# Mutating a nanobody against a Bacteroidota Fic family protein

An arginine stood out on one helix of the target, a Fic family protein from Bacteroidota, placing a positive charge beside a stretch of nonpolar side chains. The starting nanobody was modelled across this surface. Every structure and effect on binding described here was computed, and none was measured.

Target sequence: MITLIQAEKIHNILIDSFGGTKGIRDQGGLMSALSRPFQTFEGSDLYITVIEKAAALIESLINKHPFIDGNKRTGYVLMRLLLLDNGRALFQVSNQPL

Starting nanobody: QVQLQESGGGLVQAGGSLRLSCAASGTTSDVLYTGWYRQAPGKQREWVAGILVSGRTSYADFVKGRFTISRDNAKNTVFLQMNSLKPEDTAVYYCNRLDVDQLGGDFPWGKGTQVTVSS

The predicted pose of the binder on its target:
Amino acid sequence: MITLIQAEKIHNILIDSFGGTKGIRDQGGLMSALSRPFQTFEGSDLYITVIEKAAALIESLINKHPFIDGNKRTGYVLMRLLLLDNGRALFQVSNQPL
Amino acid sequence: QVQLQESGGGLVQAGGSLRLSCAASGTTSDVLYTGWYRQAPGKQREWVAGILVSGRTSYADFVKGRFTISRDNAKNTVFLQMNSLKPEDTAVYYCNRLDVDQLGGDFPWGKGTQVTVSS
Repeated sequence: MITLIQAEKIHNILIDSFGGTKGIRDQGGLMSALSRPFQTFEGSDLYITVIEKAAALIESLINKHPFIDGNKRTGYVLMRLLLLDNGRALFQVSNQPL
Repeated sequence: QVQLQESGGGLVQAGGSLRLSCAASGTTSDVLYTGWYRQAPGKQREWVAGILVSGRTSYADFVKGRFTISRDNAKNTVFLQMNSLKPEDTAVYYCNRLDVDQLGGDFPWGKGTQVTVSS
């Protein structure tokens, strides 16, 4: 699981590279989004596959908007990292802005 | 384009050690993640270990405690120290990564480096 400190470091790198304002607007929302892929229901994972976990992560980050700026790009990168850390390659995606 | 080159493989007896290197060539940018992967003949490529830009490391269950991933930021090189090697570790080892400048795609897989562990 990606921690709040790691997510913030990645956000800061992305803001430095692409512009915007650094910062966490909603720390509780960020922690909730980072934990969502690993939620359980009745002792079983709510999101079973790594792809389902990655989708839950990016959806939560985009919807909760926990950073001041760069929520879509940060959400995409964190999704990519979850997939890569589980040995999954993404489909090739355009280099267009997120 | 950034190209990855794996090195450091070889033939070693069970219980031995190897250190693999993943070096990048070409234009470089901030590296958000580097992963090591392996593929034995007739099997799917499987994740071995990863290192985030923050320095956090993660390992597959089958290698935890025997392998250590590390990074030399000055040389933009990532290493896999492999100790207590077993015959089942025999595979071609590959690295791959996520760079800030390459967010839209995956790097092509390189040729890898062969690790062979004899009984």

Numbering runs sequentially along each chain, without an antibody scheme. The target's arginine, Arg80, met the binder's CDR3 loop, while CDR1 and CDR2 covered target Ile13 and Leu81. Each trial mutated the working design, the best so far, and was compared with it.

## Trial 1: serine 58 to glutamine, glutamine 102 to aspartate

Mutating serine 58 to glutamine in CDR2 and glutamine 102 to aspartate in CDR3 made predicted affinity far lower. Binder Ser58 had hydrogen-bonded to target Asp85, whereas Gln102 had only grazed target Arg80. A longer side chain may have spoiled that hydrogen bond, but the variant could not be placed reliably, and the cause remained open.

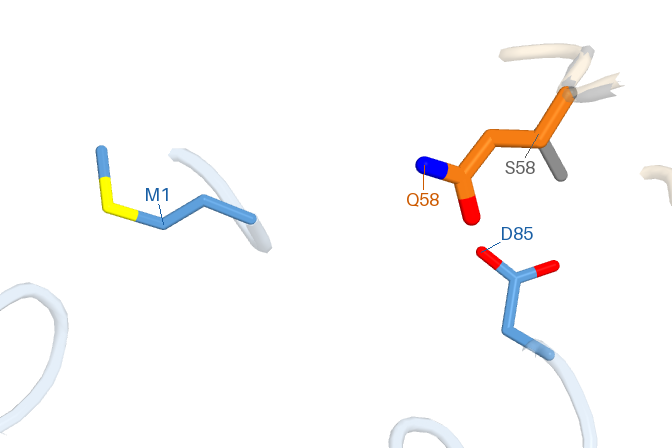
Serine 58 (gray) to glutamine (orange), overlaid on the earlier pose, with target Met1 and Asp85 in blue. In every panel, a dashed line is a polar contact in that particular model; only those that persist from model to model count as bonds in the text.

## Trial 2: tyrosine 33 to methionine, glycine 105 to tyrosine

The calculation strongly disfavored tyrosine 33 to methionine in CDR1 with glycine 105 to tyrosine in CDR3. Binder Tyr33 had rested against target Leu81, Leu84 and Asp85 and hydrogen-bonded to the Leu84 backbone; Gly105 had brushed target Arg80 and Gln92. No dependable complex emerged, and either mutation could have been responsible.

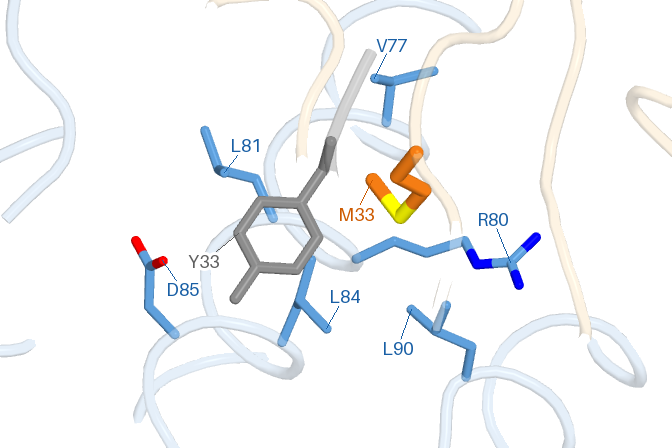
Tyrosine 33 to methionine, near target Leu81, Leu84 and Asp85.

## Trial 3: glycine 104 to valine, aspartate 106 to glutamate

Computed binding went up with glycine 104 to valine and aspartate 106 to glutamate, and both CDR3 mutations were kept. Valine packed against target Tyr76, which glycine had scarcely reached. Glutamate gave up aspartate's salt bridge to target Arg80 and merely skimmed Phe91, while binder Tyr33 lost its packing on target Asp85. The new nonpolar contact may have outweighed these losses, although neither mutation was tested alone.

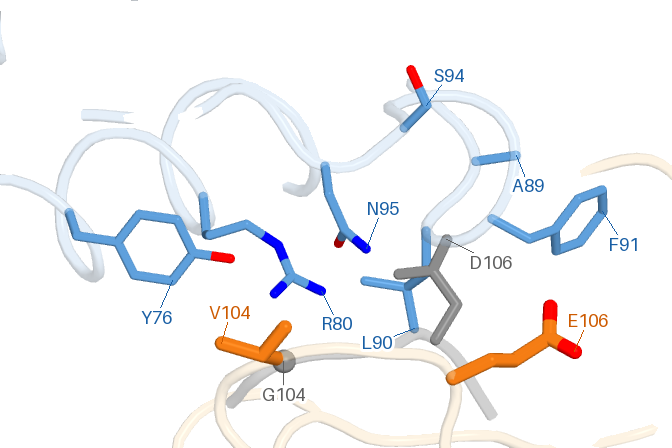
Glycine 104 to valine and aspartate 106 to glutamate, with target Tyr76, Arg80 and Phe91.

## Trial 4: serine 54 to isoleucine

Serine 54 to isoleucine in CDR2 gave higher predicted affinity and joined the working design. Serine had touched and hydrogen-bonded to target Gln6; isoleucine lay across Gln6, Lys9 and Ile10. Its branched hydrocarbon probably suited this helix face, since even glutamine and lysine offer nonpolar stems. The gain came despite binder Leu32, Leu52 and Val104 losing their packing on target Ile13, Leu81 and Tyr76, respectively.

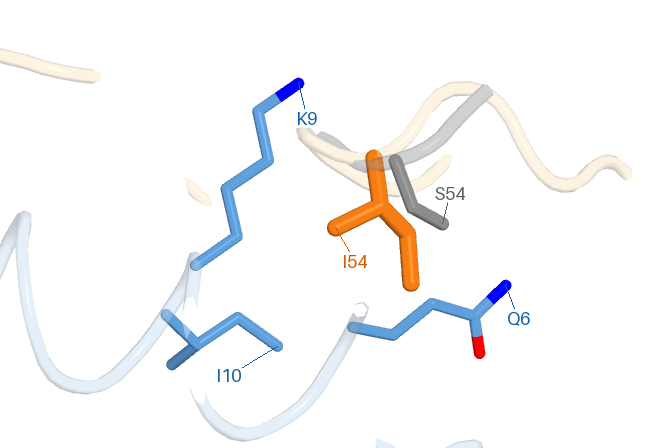
Serine 54 to isoleucine, beside target Gln6, Lys9 and Ile10.

## Trial 5: threonine 28 to serine, tyrosine 33 to phenylalanine, arginine 56 to glycine, valine 104 to glycine

Threonine 28 to serine, tyrosine 33 to phenylalanine, arginine 56 to glycine and valine 104 to glycine together sent computed binding sharply down. Phenylalanine packed against target Leu81 and Leu84 but lacked the hydroxyl for the backbone hydrogen bond. Removing binder Arg56 cost a salt bridge to target Asp85 and a hydrogen bond to the Met1 backbone, and binder Ile54 slipped off target Ile10. Binder positions 28 and 104 made little or no contact either way, so the lost polar bonds were plausible causes.

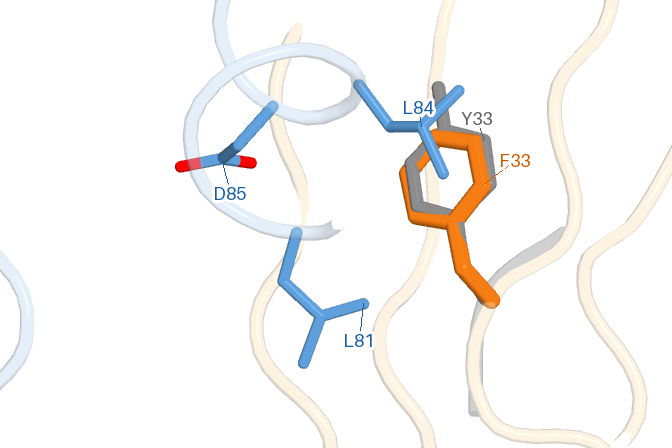
Tyrosine 33 to phenylalanine, with target Leu81, Leu84 and Asp85.

## Trial 6: threonine 34 to asparagine

Predicted affinity was lower with threonine 34 to asparagine in CDR1. Neither residue held a lasting contact with the target, but binder Asp30 lost its packing on target Ile13, suggesting an indirect effect on loop shape.

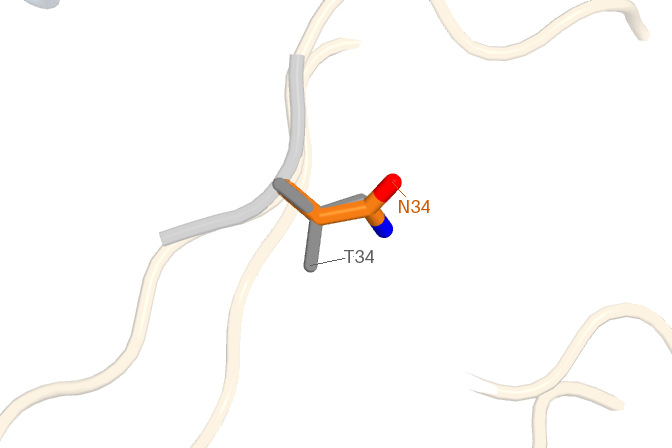
Threonine 34 to asparagine, with no target residue near enough to draw.

## Trial 7: leucine 103 to valine, glutamate 106 to phenylalanine

Leucine 103 to valine with glutamate 106 to phenylalanine was heavily disfavored by the calculation. Binder Leu103 had nestled among target Phe18, Arg73 and Val77, its backbone hydrogen-bonding to Tyr76 and Arg80. The shorter valine retained only Val77 and the Arg80 bond, while binder position 106 moved from target Phe91 to Leu84. An underfilled pocket may have contributed.

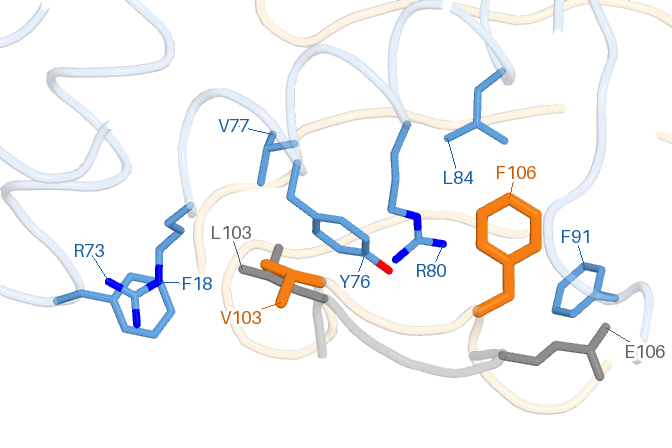
Leucine 103 to valine and glutamate 106 to phenylalanine, with target Phe18, Val77, Leu84 and Phe91.

## Trial 8: leucine 103 to isoleucine

Leucine 103 to isoleucine left computed binding about level and was not adopted. Isoleucine packed against target Arg73, Tyr76 and Val77 and kept the backbone bond to Arg80, but lost Phe18 and the bond to Tyr76. Binder Val100 also left target Phe18, while binder Val104 regained target Tyr76, perhaps in compensation.

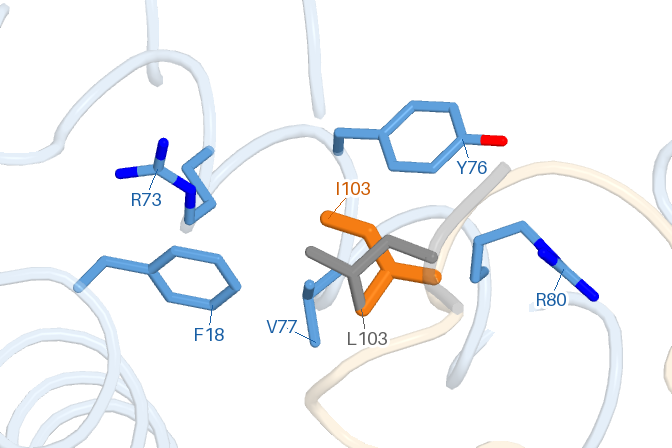
Leucine 103 to isoleucine, among target Phe18, Arg73, Tyr76, Val77 and Arg80.

## Trial 9: arginine 56 to histidine

Predicted affinity hardly moved with arginine 56 to histidine in CDR2, so arginine stayed. Its bonds to target Met1 and Asp85 gave way to faint contact with Gln6 and Asp85. Those bonds apparently added little net benefit, as often happens where water competes, which weakened them as an explanation for trial 5.

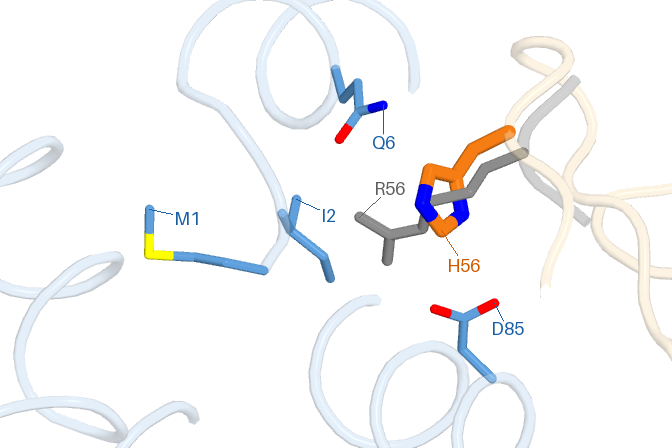
Arginine 56 to histidine, near target Met1, Gln6 and Asp85.

## Trial 10: valine 100 to asparagine, glutamate 106 to valine

With valine 100 to asparagine and glutamate 106 to valine in CDR3, computed binding went down steeply. The original residues had leaned on target Phe18 and Phe91, respectively, and the variant found no trustworthy placement. A polar amide may have suited Phe18 poorly, though its effect was not isolated.

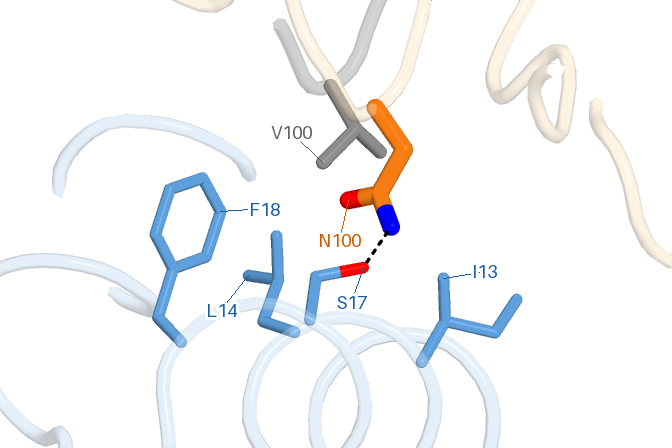
Valine 100 to asparagine, beside target Ile13, Leu14, Ser17 and Phe18.

## Trial 11: glycine 105 to leucine

Glycine 105 to leucine gave much lower predicted affinity. Glycine had lightly touched target Arg80; leucine found no stable partner, and binder Ile54 lost target Ile10. These small contact changes did not explain so large a drop.

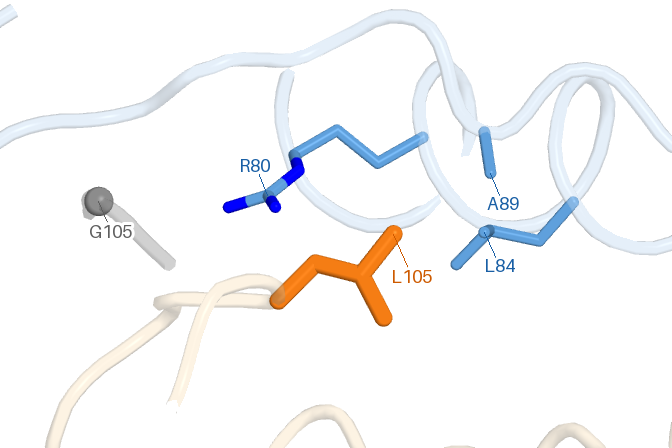
Glycine 105 to leucine, with the old binder overlaid on the new pose, near target Arg80, Leu84 and Ala89.

## Trial 12: leucine 32 to glycine, tyrosine 33 to tryptophan, serine 58 to threonine, valine 104 to isoleucine

The calculation strongly disfavored combining leucine 32 to glycine, tyrosine 33 to tryptophan, serine 58 to threonine and valine 104 to isoleucine. Binder Leu32, Tyr33 and Ser58 had engaged target Val77, Leu84 and Asp85, respectively, while binder Val104 made only glancing contact. Reshaping several contact points at once probably disturbed the fit, but the modelled complex was too uncertain to show how.

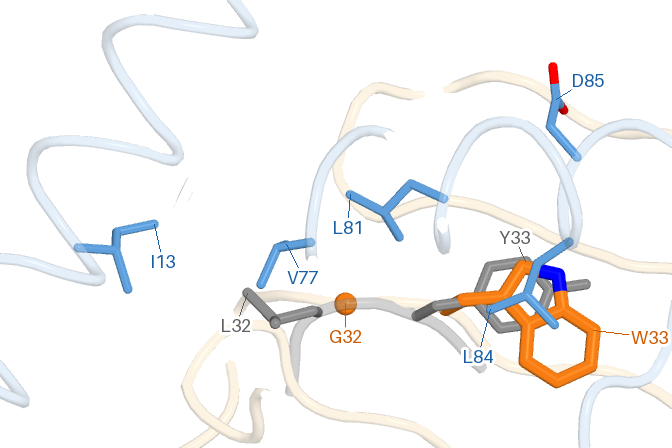
Tyrosine 33 to tryptophan and leucine 32 to glycine, with target Ile13, Val77 and Leu84.

## Trial 13: aspartate 30 to asparagine, leucine 103 to valine, glycine 105 to glutamate, glutamate 106 to tryptophan

Aspartate 30 to asparagine, leucine 103 to valine, glycine 105 to glutamate and glutamate 106 to tryptophan lowered predicted affinity. Valine again missed target Phe18 and Arg73, and binder Ile54 lost target Lys9. Contacts at binder positions 30 and 105 were unchanged. Tryptophan spanned target Leu84 and Phe91, and binder Val100 gained target Ser17, but this extra packing apparently could not offset the losses.

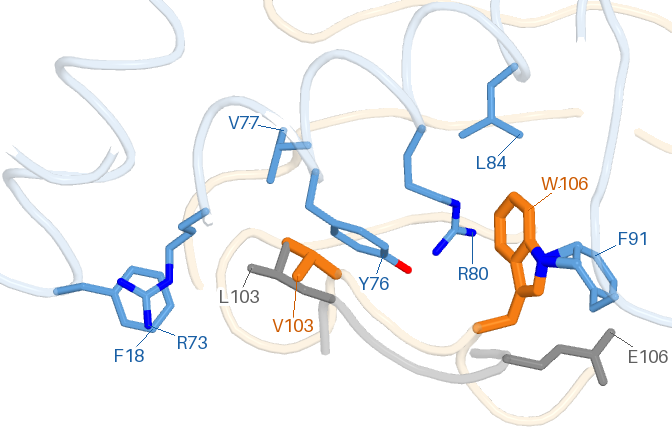
Leucine 103 to valine and glutamate 106 to tryptophan, with target Phe18, Arg73, Leu84 and Phe91.

## Trial 14: tyrosine 33 to methionine

On its own, tyrosine 33 to methionine drove computed binding far down. Tyrosine had packed against target Leu84 and hydrogen-bonded to its backbone; with methionine, no reliable arrangement was found. A flexible thioether seemingly could not replace a rigid ring bearing a hydroxyl, and this mutation alone could have accounted for trial 2.

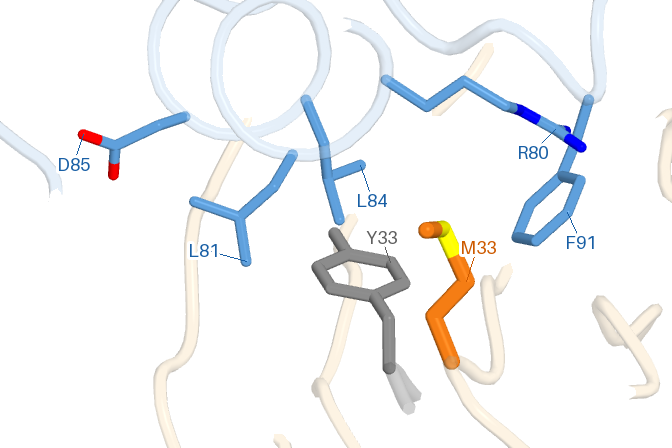
Tyrosine 33 to methionine, beside target Leu81, Leu84 and Asp85.

## Trial 15: aspartate 30 to glutamine, valine 53 to threonine

The calculation was largely indifferent to aspartate 30 to glutamine with valine 53 to threonine, and neither was retained. Glutamine preserved the packing on target Ile13, whereas the more polar threonine loosened valine's contact with it. Binder Leu52 regained target Leu81, possibly balancing the loss.

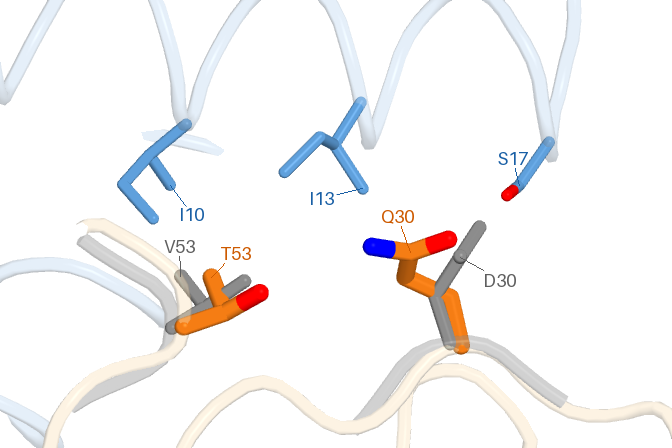
Aspartate 30 to glutamine and valine 53 to threonine, near target Ile10, Ile13 and Ser17.

## Trial 16: serine 29 to alanine, aspartate 30 to proline, aspartate 101 to lysine, valine 104 to tyrosine

Serine 29 to alanine, aspartate 30 to proline, aspartate 101 to lysine and valine 104 to tyrosine raised predicted affinity, and all entered the working design. Tyrosine packed against target Tyr76, which valine had by then only brushed. Proline kept the contact with target Ile13, binder Val100 gained target Ser17, and binder positions 29 and 101 remained without steady partners. Aromatic packing and a stiffer CDR1 were both plausible contributors, but could not be separated.

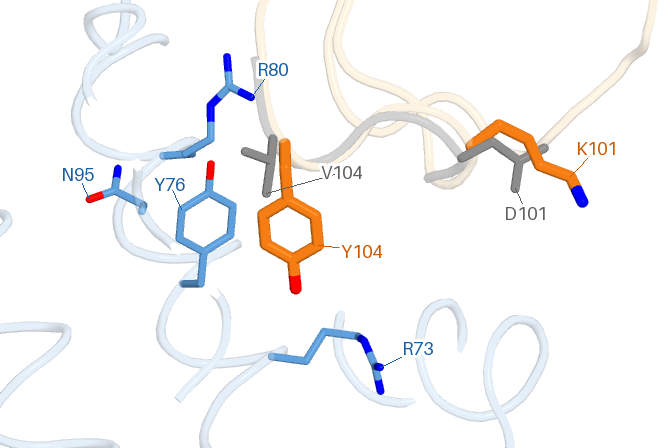
Valine 104 to tyrosine and aspartate 101 to lysine, with target Arg73, Tyr76 and Arg80.

## Trial 17: leucine 103 to isoleucine

In this new setting, leucine 103 to isoleucine left predicted affinity essentially unchanged, and leucine remained. Isoleucine held target Arg73, Val77 and the Arg80 bond, but lost Phe18 and the Tyr76 bond. Those last interactions therefore seemed dispensable when side-chain size was preserved.

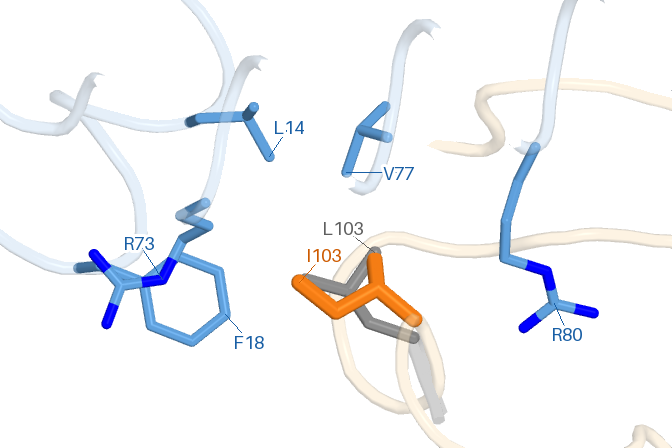
Leucine 103 to isoleucine, beside target Phe18, Arg73, Val77 and Arg80.

## Trial 18: glycine 105 to arginine

Computed binding held roughly steady with glycine 105 to arginine, which was not kept. Glycine's backbone hydrogen bond to target Arg80 disappeared, and arginine only grazed target Phe91. Glycine was thus not essential here, and the contacts did not reveal why leucine had fared so differently in an earlier working design.

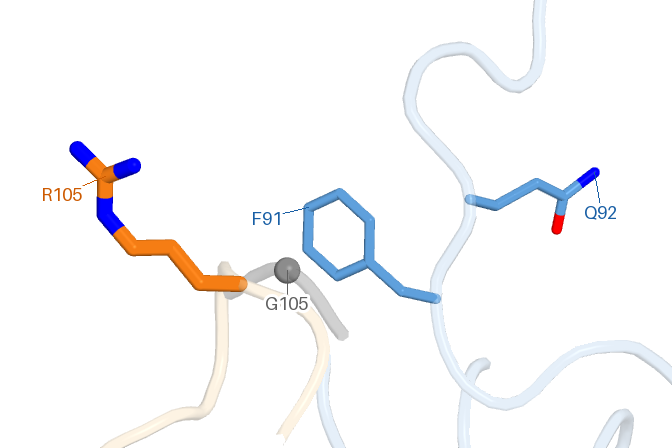
Glycine 105 to arginine, near target Phe91 and Gln92.

## The final design and the target's preferences

The design from trial 16 was the best overall, with far higher predicted affinity than the start. Its mutated residues were Ala29, Pro30, Ile54, Lys101, Tyr104 and Glu106.

Final nanobody: QVQLQESGGGLVQAGGSLRLSCAASGTTAPVLYTGWYRQAPGKQREWVAGILVIGRTSYADFVKGRFTISRDNAKNTVFLQMNSLKPEDTAVYYCNRLDVKQLYGEFPWGKGTQVTVSS

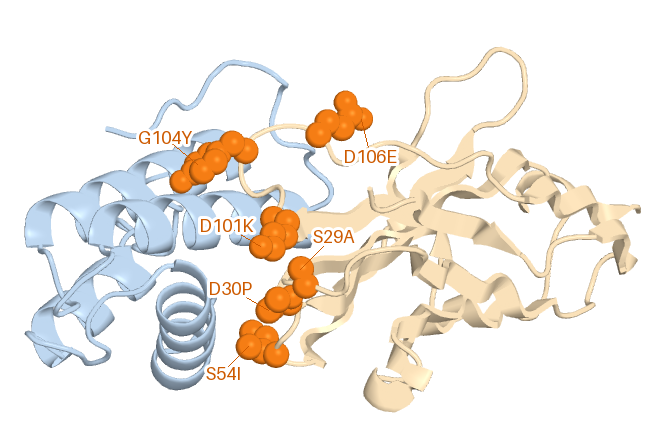
The final complex, with the target pale blue, the binder pale orange and side chains that differ from the start as orange spheres.

The predictions favored nonpolar packing on the target's helices, supported by hydrogen bonds involving backbone atoms. The clearest preferences were tyrosine at binder position 33, against target Leu84, and isoleucine at 54, across target Gln6, Lys9 and Ile10. Binder position 103 accepted leucine or isoleucine against target Arg73 and Val77, with its backbone bonded to Arg80. Evidence from combined mutations more tentatively supported binder Tyr104 on target Tyr76, nonpolar Val100 on target Phe18, and small, polar Ser58 at target Asp85. Salt bridges appeared less important, since those at binder positions 56 and 106 could be lost without a net predicted penalty.

In the binder, the calculation disfavored methionine at 33, asparagine at 34 and leucine at 105 individually. Other aromatic residues at 33, larger residues at 58, asparagine at 100 and valine at 103 appeared only in disfavored combinations, which argued for caution with each.